# Minibinder notebook: nucleoid-associated protein AMS14_10825

A single lysine stands out on this target's binding surface: a positive charge among leucines, on a face that is otherwise mostly greasy. The target is the nucleoid-associated protein AMS14_10825, from an unclassified member of the Planctomycetota, and the sequence shown may be only one domain of it. The binder is a four-helix miniprotein of 91 residues. Structures and outcomes alike are computed, by predicting each complex and judging its interface; nothing here is measured.

Target sequence: MAGIGDLVGMMRNLGGLQAKVQAAQDELARQTAEGSAGGGMVIAKVNGRLDLVDLVIEPEMAGDDVELLQDMVKAAVCQAMDKARDLQRQEFSKLLGGMPLPPGLEGLLGQ

Starting binder sequence: SRRRRRRRFIRRLRRAIDEVFERMAKLVKVGKKPRRRIKKRLDKLFDILANSDIDISEEQLILIGLIFLAQDFQGYHGGDALSMVLDVIFA

That lysine is target Lys20. In the starting model, binder Glu59 (helix 3) forms a salt bridge with it. Around this pair, helices 1, 3 and 4 of the binder cover target residues such as Ile4, Leu7, Met11, Leu17 and Phe92, while helix 2 and the loop after it meet Met99 to Leu108. Each mutant below is compared with the current lead, which at first is the starting binder.

## p.Glu19Lys/Gln74Lys

Re: p.Glu19Lys/Gln74Lys on this binder — it is predicted to bind the target more loosely. The lead stays as it was. Glu19, in helix 1, hydrogen-bonds to the backbone of target Gly3 and Ile4; Lys19 still rests against both but loses those bonds. In helix 3, Gln74 only grazes Arg49, whereas Lys74 sits near target Arg89. Two positive charges repel, which may add to the cost, though the pair cannot be separated.

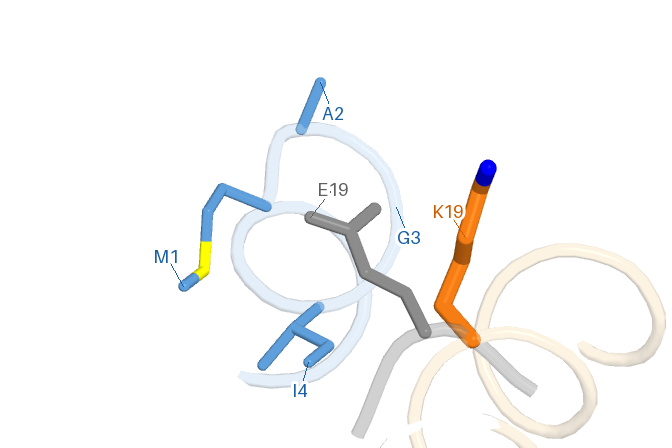
Close-up of p.Glu19Lys near target Met1, Ala2, Gly3 and Ile4, with the old side chain gray, the new one orange and target residues blue. Throughout, dashed lines are the polar contacts of just the one model drawn; the text follows the consensus of the predictions, so the two can differ.

## p.Arg23Glu/Ile64Met/Ile67Gln

All told, the p.Arg23Glu/Ile64Met/Ile67Gln mutant is predicted to bind about as strongly as the current lead, which is kept. In helix 1, Arg23 lies against target Ile4, and Glu23 hardly meets it. In helix 3, Met64 keeps Leu96 and adds Met99 and Leu105, while Gln67 keeps Phe92 but gives up Leu95. The greasy contact gained at 64 perhaps offsets what the polar glutamine loses.

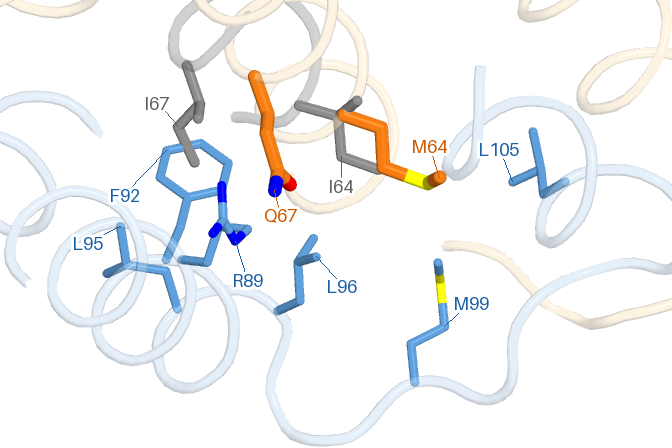
Close-up of p.Ile64Met and p.Ile67Gln with target Arg89, Phe92, Leu95, Leu96, Met99 and Leu105.

## p.Glu59Gln/Leu82Lys

Put simply, p.Glu59Gln/Leu82Lys is predicted to make this binder stick to the target far less tightly. The lead is unchanged. Glu59 pairs with target Lys20 and touches Leu14 and Leu17; Leu82, in helix 4, covers Val21 and Gln25. The mutant's model does not settle into a trustworthy arrangement, so there are no new contacts to read. Plausibly, glutamine lacks the charge Lys20 calls for and lysine suits a greasy patch poorly, but neither substitution is tested alone.

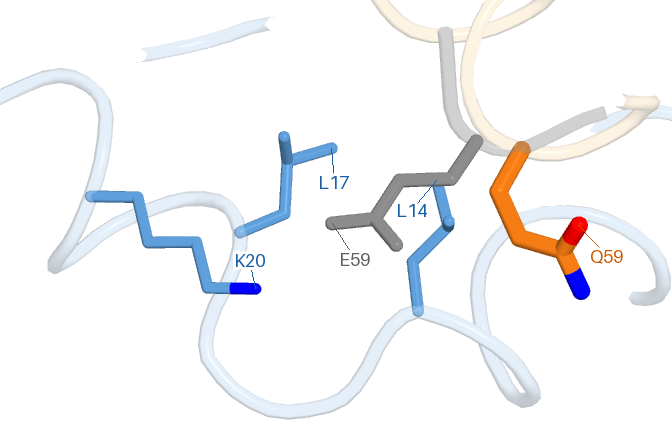
Close-up of p.Glu59Gln with target Leu14, Leu17 and Lys20.

## p.Ile17Met/Leu86Met

Entry for p.Ile17Met/Leu86Met: relative to the current lead, predicted binding improves, and both substitutions are carried forward. Residue 17 (helix 1) only brushes target Leu7, before and after. In helix 4, Leu86 lies on Gln18, while Met86 lies on Val21. Nearby, Ile62 gains Met11 and Ile64 gains Leu105, though Phe68 loses Leu105. A greasy methionine on greasy Val21 is a reasonable partial explanation.

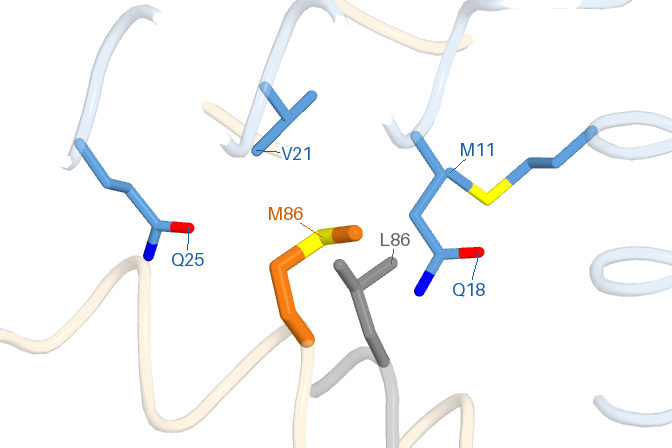
Close-up of p.Leu86Met with target Met11, Gln18, Val21 and Gln25.

## p.Asp18Arg/Asp80Ser

p.Asp18Arg/Asp80Ser, when placed in the current lead, is predicted to leave binding about where it was, and the lead stands. Residue 18, in helix 1, has no lasting target contact in either form. Asp80, in the loop before helix 4, forms a salt bridge with target Arg49; Ser80 still touches Arg49 but hydrogen-bonds to Gln25 instead. One polar interaction seems to stand in for the other.

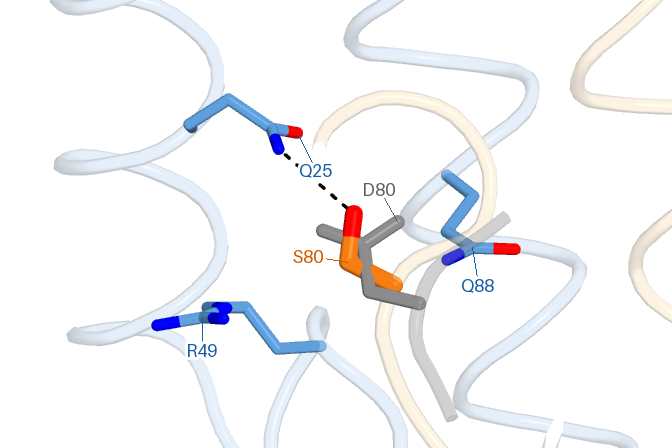
Close-up of p.Asp80Ser with target Gln25, Arg49 and Gln88.

## p.Met17Val/Leu49Trp/Ile62Ala

For binding to the target, p.Met17Val/Leu49Trp/Ile62Ala is predicted to be severely harmful, and the lead is kept. Val17 loses the light touch on Leu7. Trp49, in helix 2, gains contact with target Leu101, Pro102 and Leu105. In helix 3, Ile62 sits against Met10, Met11 and Leu17, but Ala62 just skims Leu14 and Leu17. Alanine is probably too small to fill that greasy spot, and the tryptophan's new contacts do not rescue the trio.

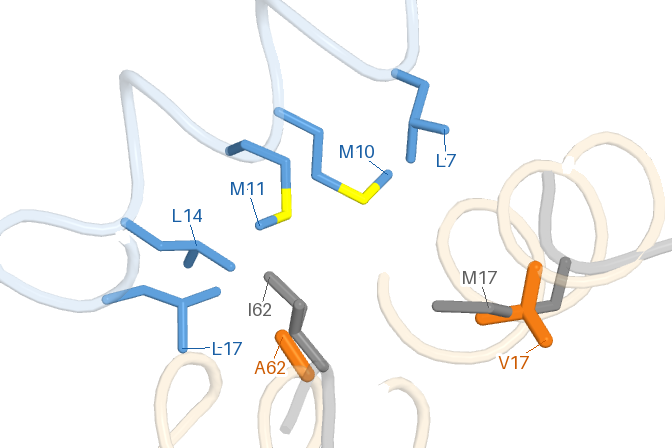
Close-up of p.Ile62Ala and p.Met17Val with target Leu7, Met10, Met11, Leu14 and Leu17.

## p.Glu59Tyr/Gln60Leu/Gln71Trp

Re: p.Glu59Tyr/Gln60Leu/Gln71Trp on this binder — the prediction is looser binding, so the lead stays. All three positions are in helix 3. Tyr59 keeps target Leu17 but loses the salt bridge with Lys20. Leu60 adds Leu96 to the existing Met99 contact, and Trp71 adds Arg89 to Phe92. More greasy contact does not pay off here, perhaps because Lys20 is left without its opposite charge.

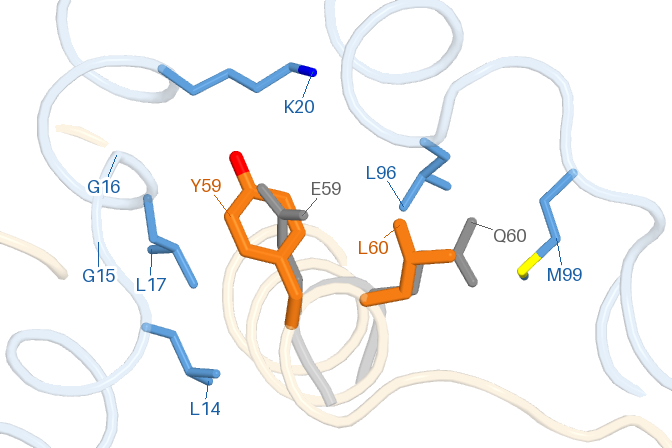
Close-up of p.Glu59Tyr and p.Gln60Leu with target Leu14, Gly15, Gly16, Leu17, Lys20, Leu96 and Met99.

## p.Glu59Lys/Leu66Ala

All told, the p.Glu59Lys/Leu66Ala mutant is predicted to bind the target far more weakly, and the lead is retained. Lys59 trades the salt bridge with target Lys20 for contact with Leu14 and a hydrogen bond to the backbone of Gly15. Leu66, also in helix 3, lightly meets Met11 and Val21; Ala66 reaches neither. A positive charge near Lys20 is likely unfavorable, but the alanine may share the blame.

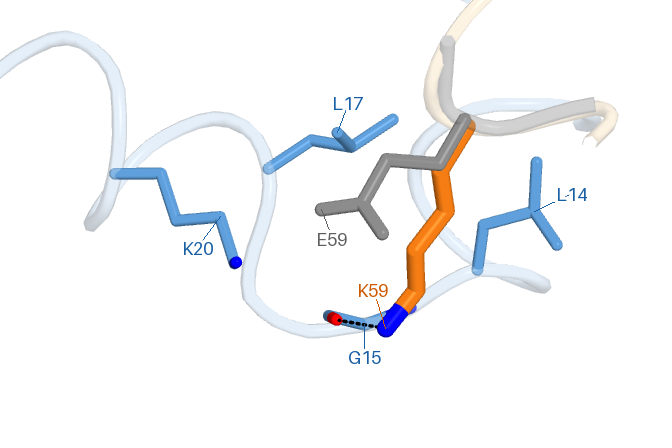
Close-up of p.Glu59Lys with target Leu14, Gly15, Leu17 and Lys20.

## p.Asp80Asn/Leu82Met

Put simply, p.Asp80Asn/Leu82Met is predicted to make this binder stick to the target more tightly. This mutant becomes the current lead. Asn80 gives up the salt bridge with target Arg49 but hydrogen-bonds to Gln25 and to the backbone of Arg49. Met82 keeps Val21 and Phe92 and adds Gln25. Asparagine's polar side chain suits these polar partners, though the methionine may contribute as much.

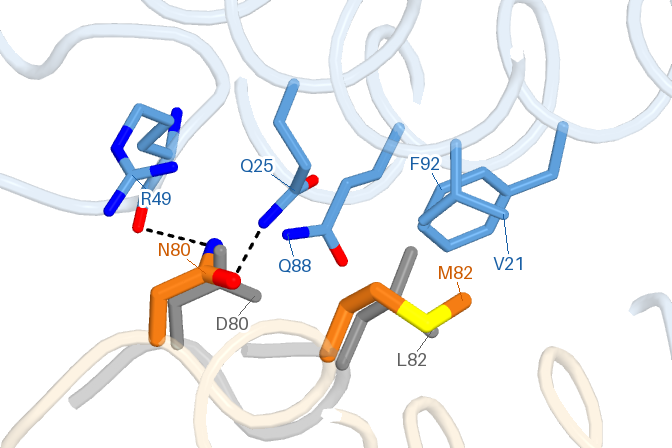
Close-up of p.Asp80Asn and p.Leu82Met with target Val21, Gln25, Arg49, Gln88 and Phe92.

## p.Arg23Lys/Leu66Met

Entry for p.Arg23Lys/Leu66Met: relative to the current lead, predicted binding is essentially unchanged, and the lead remains. Lys23 holds the same place against target Ile4 as Arg23. Met66 meets Met11 and Val21 more fully than Leu66, but Met86 lets go of Met11. That exchange between greasy neighbors may explain the even result.

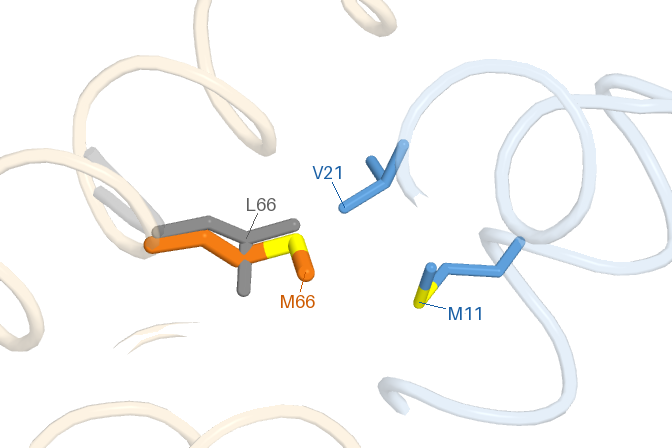
Close-up of p.Leu66Met with target Met11 and Val21.

## p.Arg23Phe/Leu63Ile

p.Arg23Phe/Leu63Ile, when placed in the current lead, is predicted to shift binding unfavorably, so it is not carried forward. Phe23 loses Ile4 and finds no lasting partner. Ile63, in helix 3, keeps all of Leu63's contacts: target Leu17, Leu95 and Leu96. The contacts do not fully explain the drop, since Glu23 also nearly lost Ile4 in a mutant that held level.

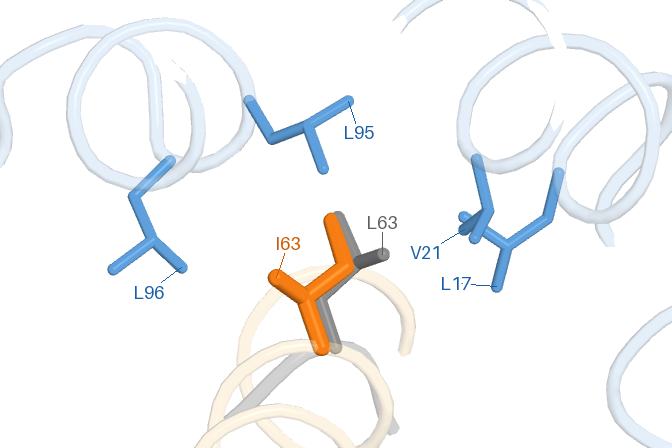
Close-up of p.Leu63Ile with target Leu17, Val21, Leu95 and Leu96.

## p.Leu63Met/Ile67Pro

For binding to the target, p.Leu63Met/Ile67Pro is predicted to be strongly harmful; the lead holds. Met63 keeps Leu17 and Leu95, and swaps Leu96 for Lys20 and Val21. Pro67 keeps Phe92 and swaps Leu96 for Val21. Contact is rearranged more than lost, so the likelier problem is proline itself, which fits poorly inside a helix.

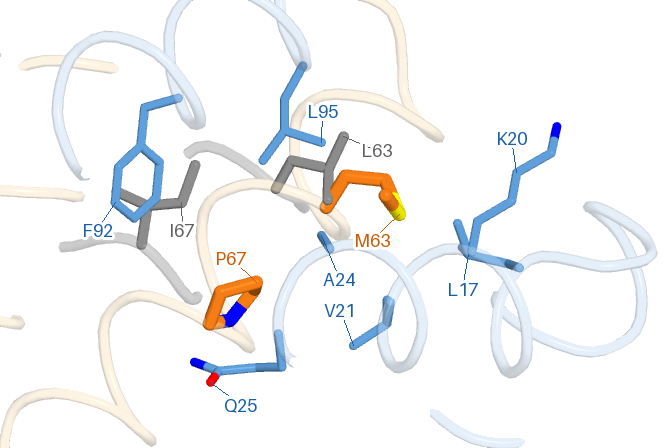
Close-up of p.Leu63Met and p.Ile67Pro with target Leu17, Lys20, Val21, Ala24, Gln25, Phe92 and Leu95.

## p.Ser83Ala/Phe90Ile

Re: p.Ser83Ala/Phe90Ile on this binder — the model expects looser binding, and the lead stays. In helix 4, Ser83 hydrogen-bonds to target Gln25 and Arg49; Ala83 cannot, and merely nears Gln25. Phe90 covers Val8, Met11 and Gln18, but the smaller Ile90 reaches only Gln18. Lost polar bonds and lost greasy contact could both matter.

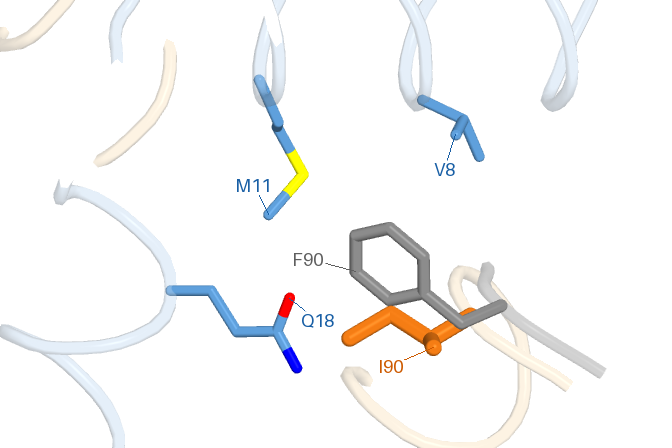
Close-up of p.Phe90Ile with target Val8, Met11 and Gln18.

## p.Glu19Phe/Ile64Phe/Met86Ala

All told, the p.Glu19Phe/Ile64Phe/Met86Ala mutant is predicted to bind the target much more weakly. The lead is kept. Phe19 touches Met1, Gly3 and Ile4 but loses Glu19's hydrogen bond to the backbone of Ile4. Phe64 exchanges Leu109 for Leu101 while keeping Leu96, Met99 and Leu105. Ala86 loses Met11, Gln18 and Val21 altogether, and its small size is a likely part of the cost.

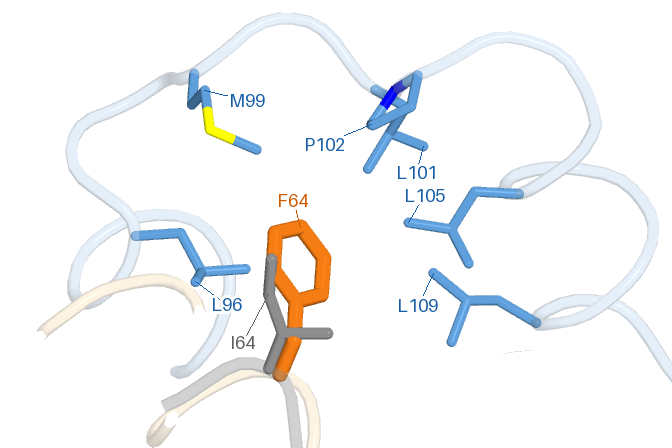
Close-up of p.Ile64Phe with target Leu96, Met99, Leu101, Pro102, Leu105 and Leu109.

## p.Lys44Arg/Asp55Pro/Ser83Asp

Put simply, p.Lys44Arg/Asp55Pro/Ser83Asp is predicted to make this binder stick to the target more tightly, and all three substitutions enter the lead. Arg44, in helix 2, rests on target Leu108 just as Lys44 does. Residue 55, in the following loop, has no lasting contact in either form. Asp83 keeps the hydrogen bond to Gln25 and gains a salt bridge with Arg49. That pairing of opposite charges is the clearest visible reason, though not an isolated one.

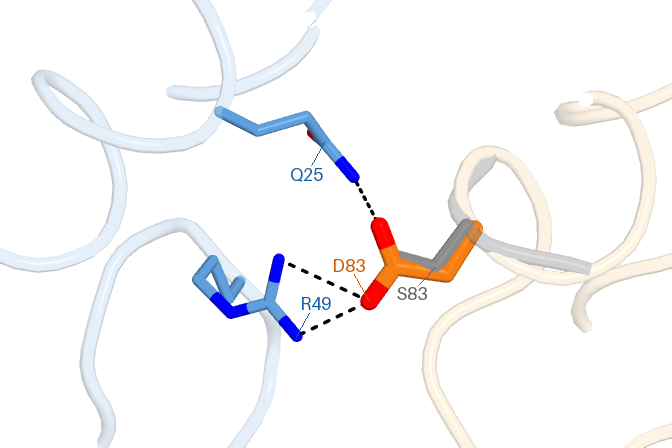
Close-up of p.Ser83Asp with target Gln25 and Arg49.

## p.Leu45Arg/Ile56Phe/Glu59Tyr

Entry for p.Leu45Arg/Ile56Phe/Glu59Tyr: relative to the current lead, predicted binding deteriorates, and the lead stands. Arg45, in helix 2, keeps target Leu105 but loses Leu108, which Arg41 and Arg44 also release. Phe56, in the loop, keeps Met99 and Pro102 and adds Leu101. Tyr59 touches Leu17 and Lys20 without the salt bridge. The missing negative charge at 59 may again weigh in.

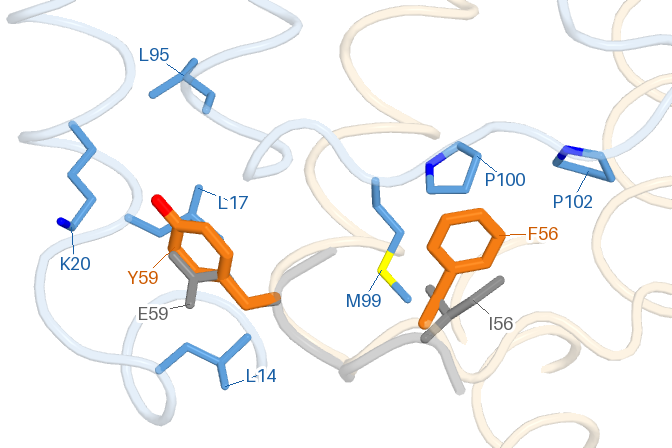
Close-up of p.Ile56Phe and p.Glu59Tyr with target Leu14, Leu17, Lys20, Leu95, Met99, Pro100 and Pro102.

## p.Ile48Leu/Ile56Met/Met82Tyr

p.Ile48Leu/Ile56Met/Met82Tyr, when placed in the current lead, is predicted to shift binding very unfavorably, and none of it is kept. Leu48 retains target Gly104 and Leu105, and Met56 retains Met99 and Pro102. Tyr82 keeps Gln25 but loses Val21 and Phe92, and Asn80 drops its bond to the backbone of Arg49. The visible damage centers on position 82, where tyrosine's bulk may fit badly.

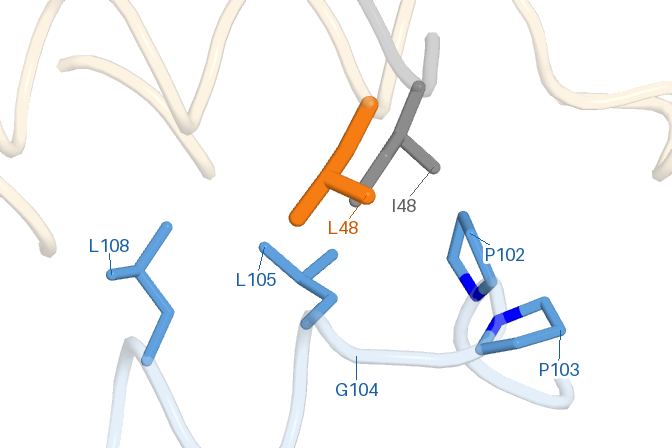
Close-up of p.Ile48Leu with target Pro102, Pro103, Gly104, Leu105 and Leu108.

## The overall best

The best design is the mutant that brought in Asp83. It carries p.Ile17Met/Lys44Arg/Asp55Pro/Asp80Asn/Leu82Met/Ser83Asp/Leu86Met, and its predicted binding is far better than the starting binder's.

Final binder sequence: SRRRRRRRFIRRLRRAMDEVFERMAKLVKVGKKPRRRIKKRLDRLFDILANSDIPISEEQLILIGLIFLAQDFQGYHGGNAMDMVMDVIFA

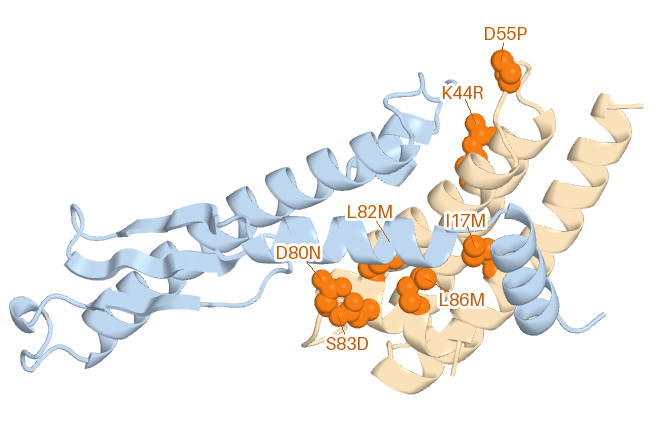
The whole final complex, target pale blue and binder pale orange, with the side chains that differ from the start as orange spheres.

## What this target wants from a binder

The predictions favor a greasy core ringed by well-placed charges. Position 59 should stay glutamate, facing target Lys20: glutamine, lysine and tyrosine all came with losses, though always beside other substitutions. Glutamate at 19, bonded to the backbone near Ile4, also looks worth keeping. Near Gln25 and Arg49, asparagine at 80 and aspartate at 83 accompany gains.

Positions 82 and 86 favor methionine against Val21 and its neighbors; lysine or tyrosine at 82, and alanine at 86, appear in mutants with large losses. Position 62 seems to need a side chain larger than alanine, and phenylalanine at 90 covers more than isoleucine. Proline at 67 is best avoided, whereas glutamine there came in a mutant that held level. Position 23 appears tolerant of lysine or glutamate, less clearly of phenylalanine. Added bulk alone is no guide: new aromatic contacts at 49, 56 and 71 all came in mutants that lost ground.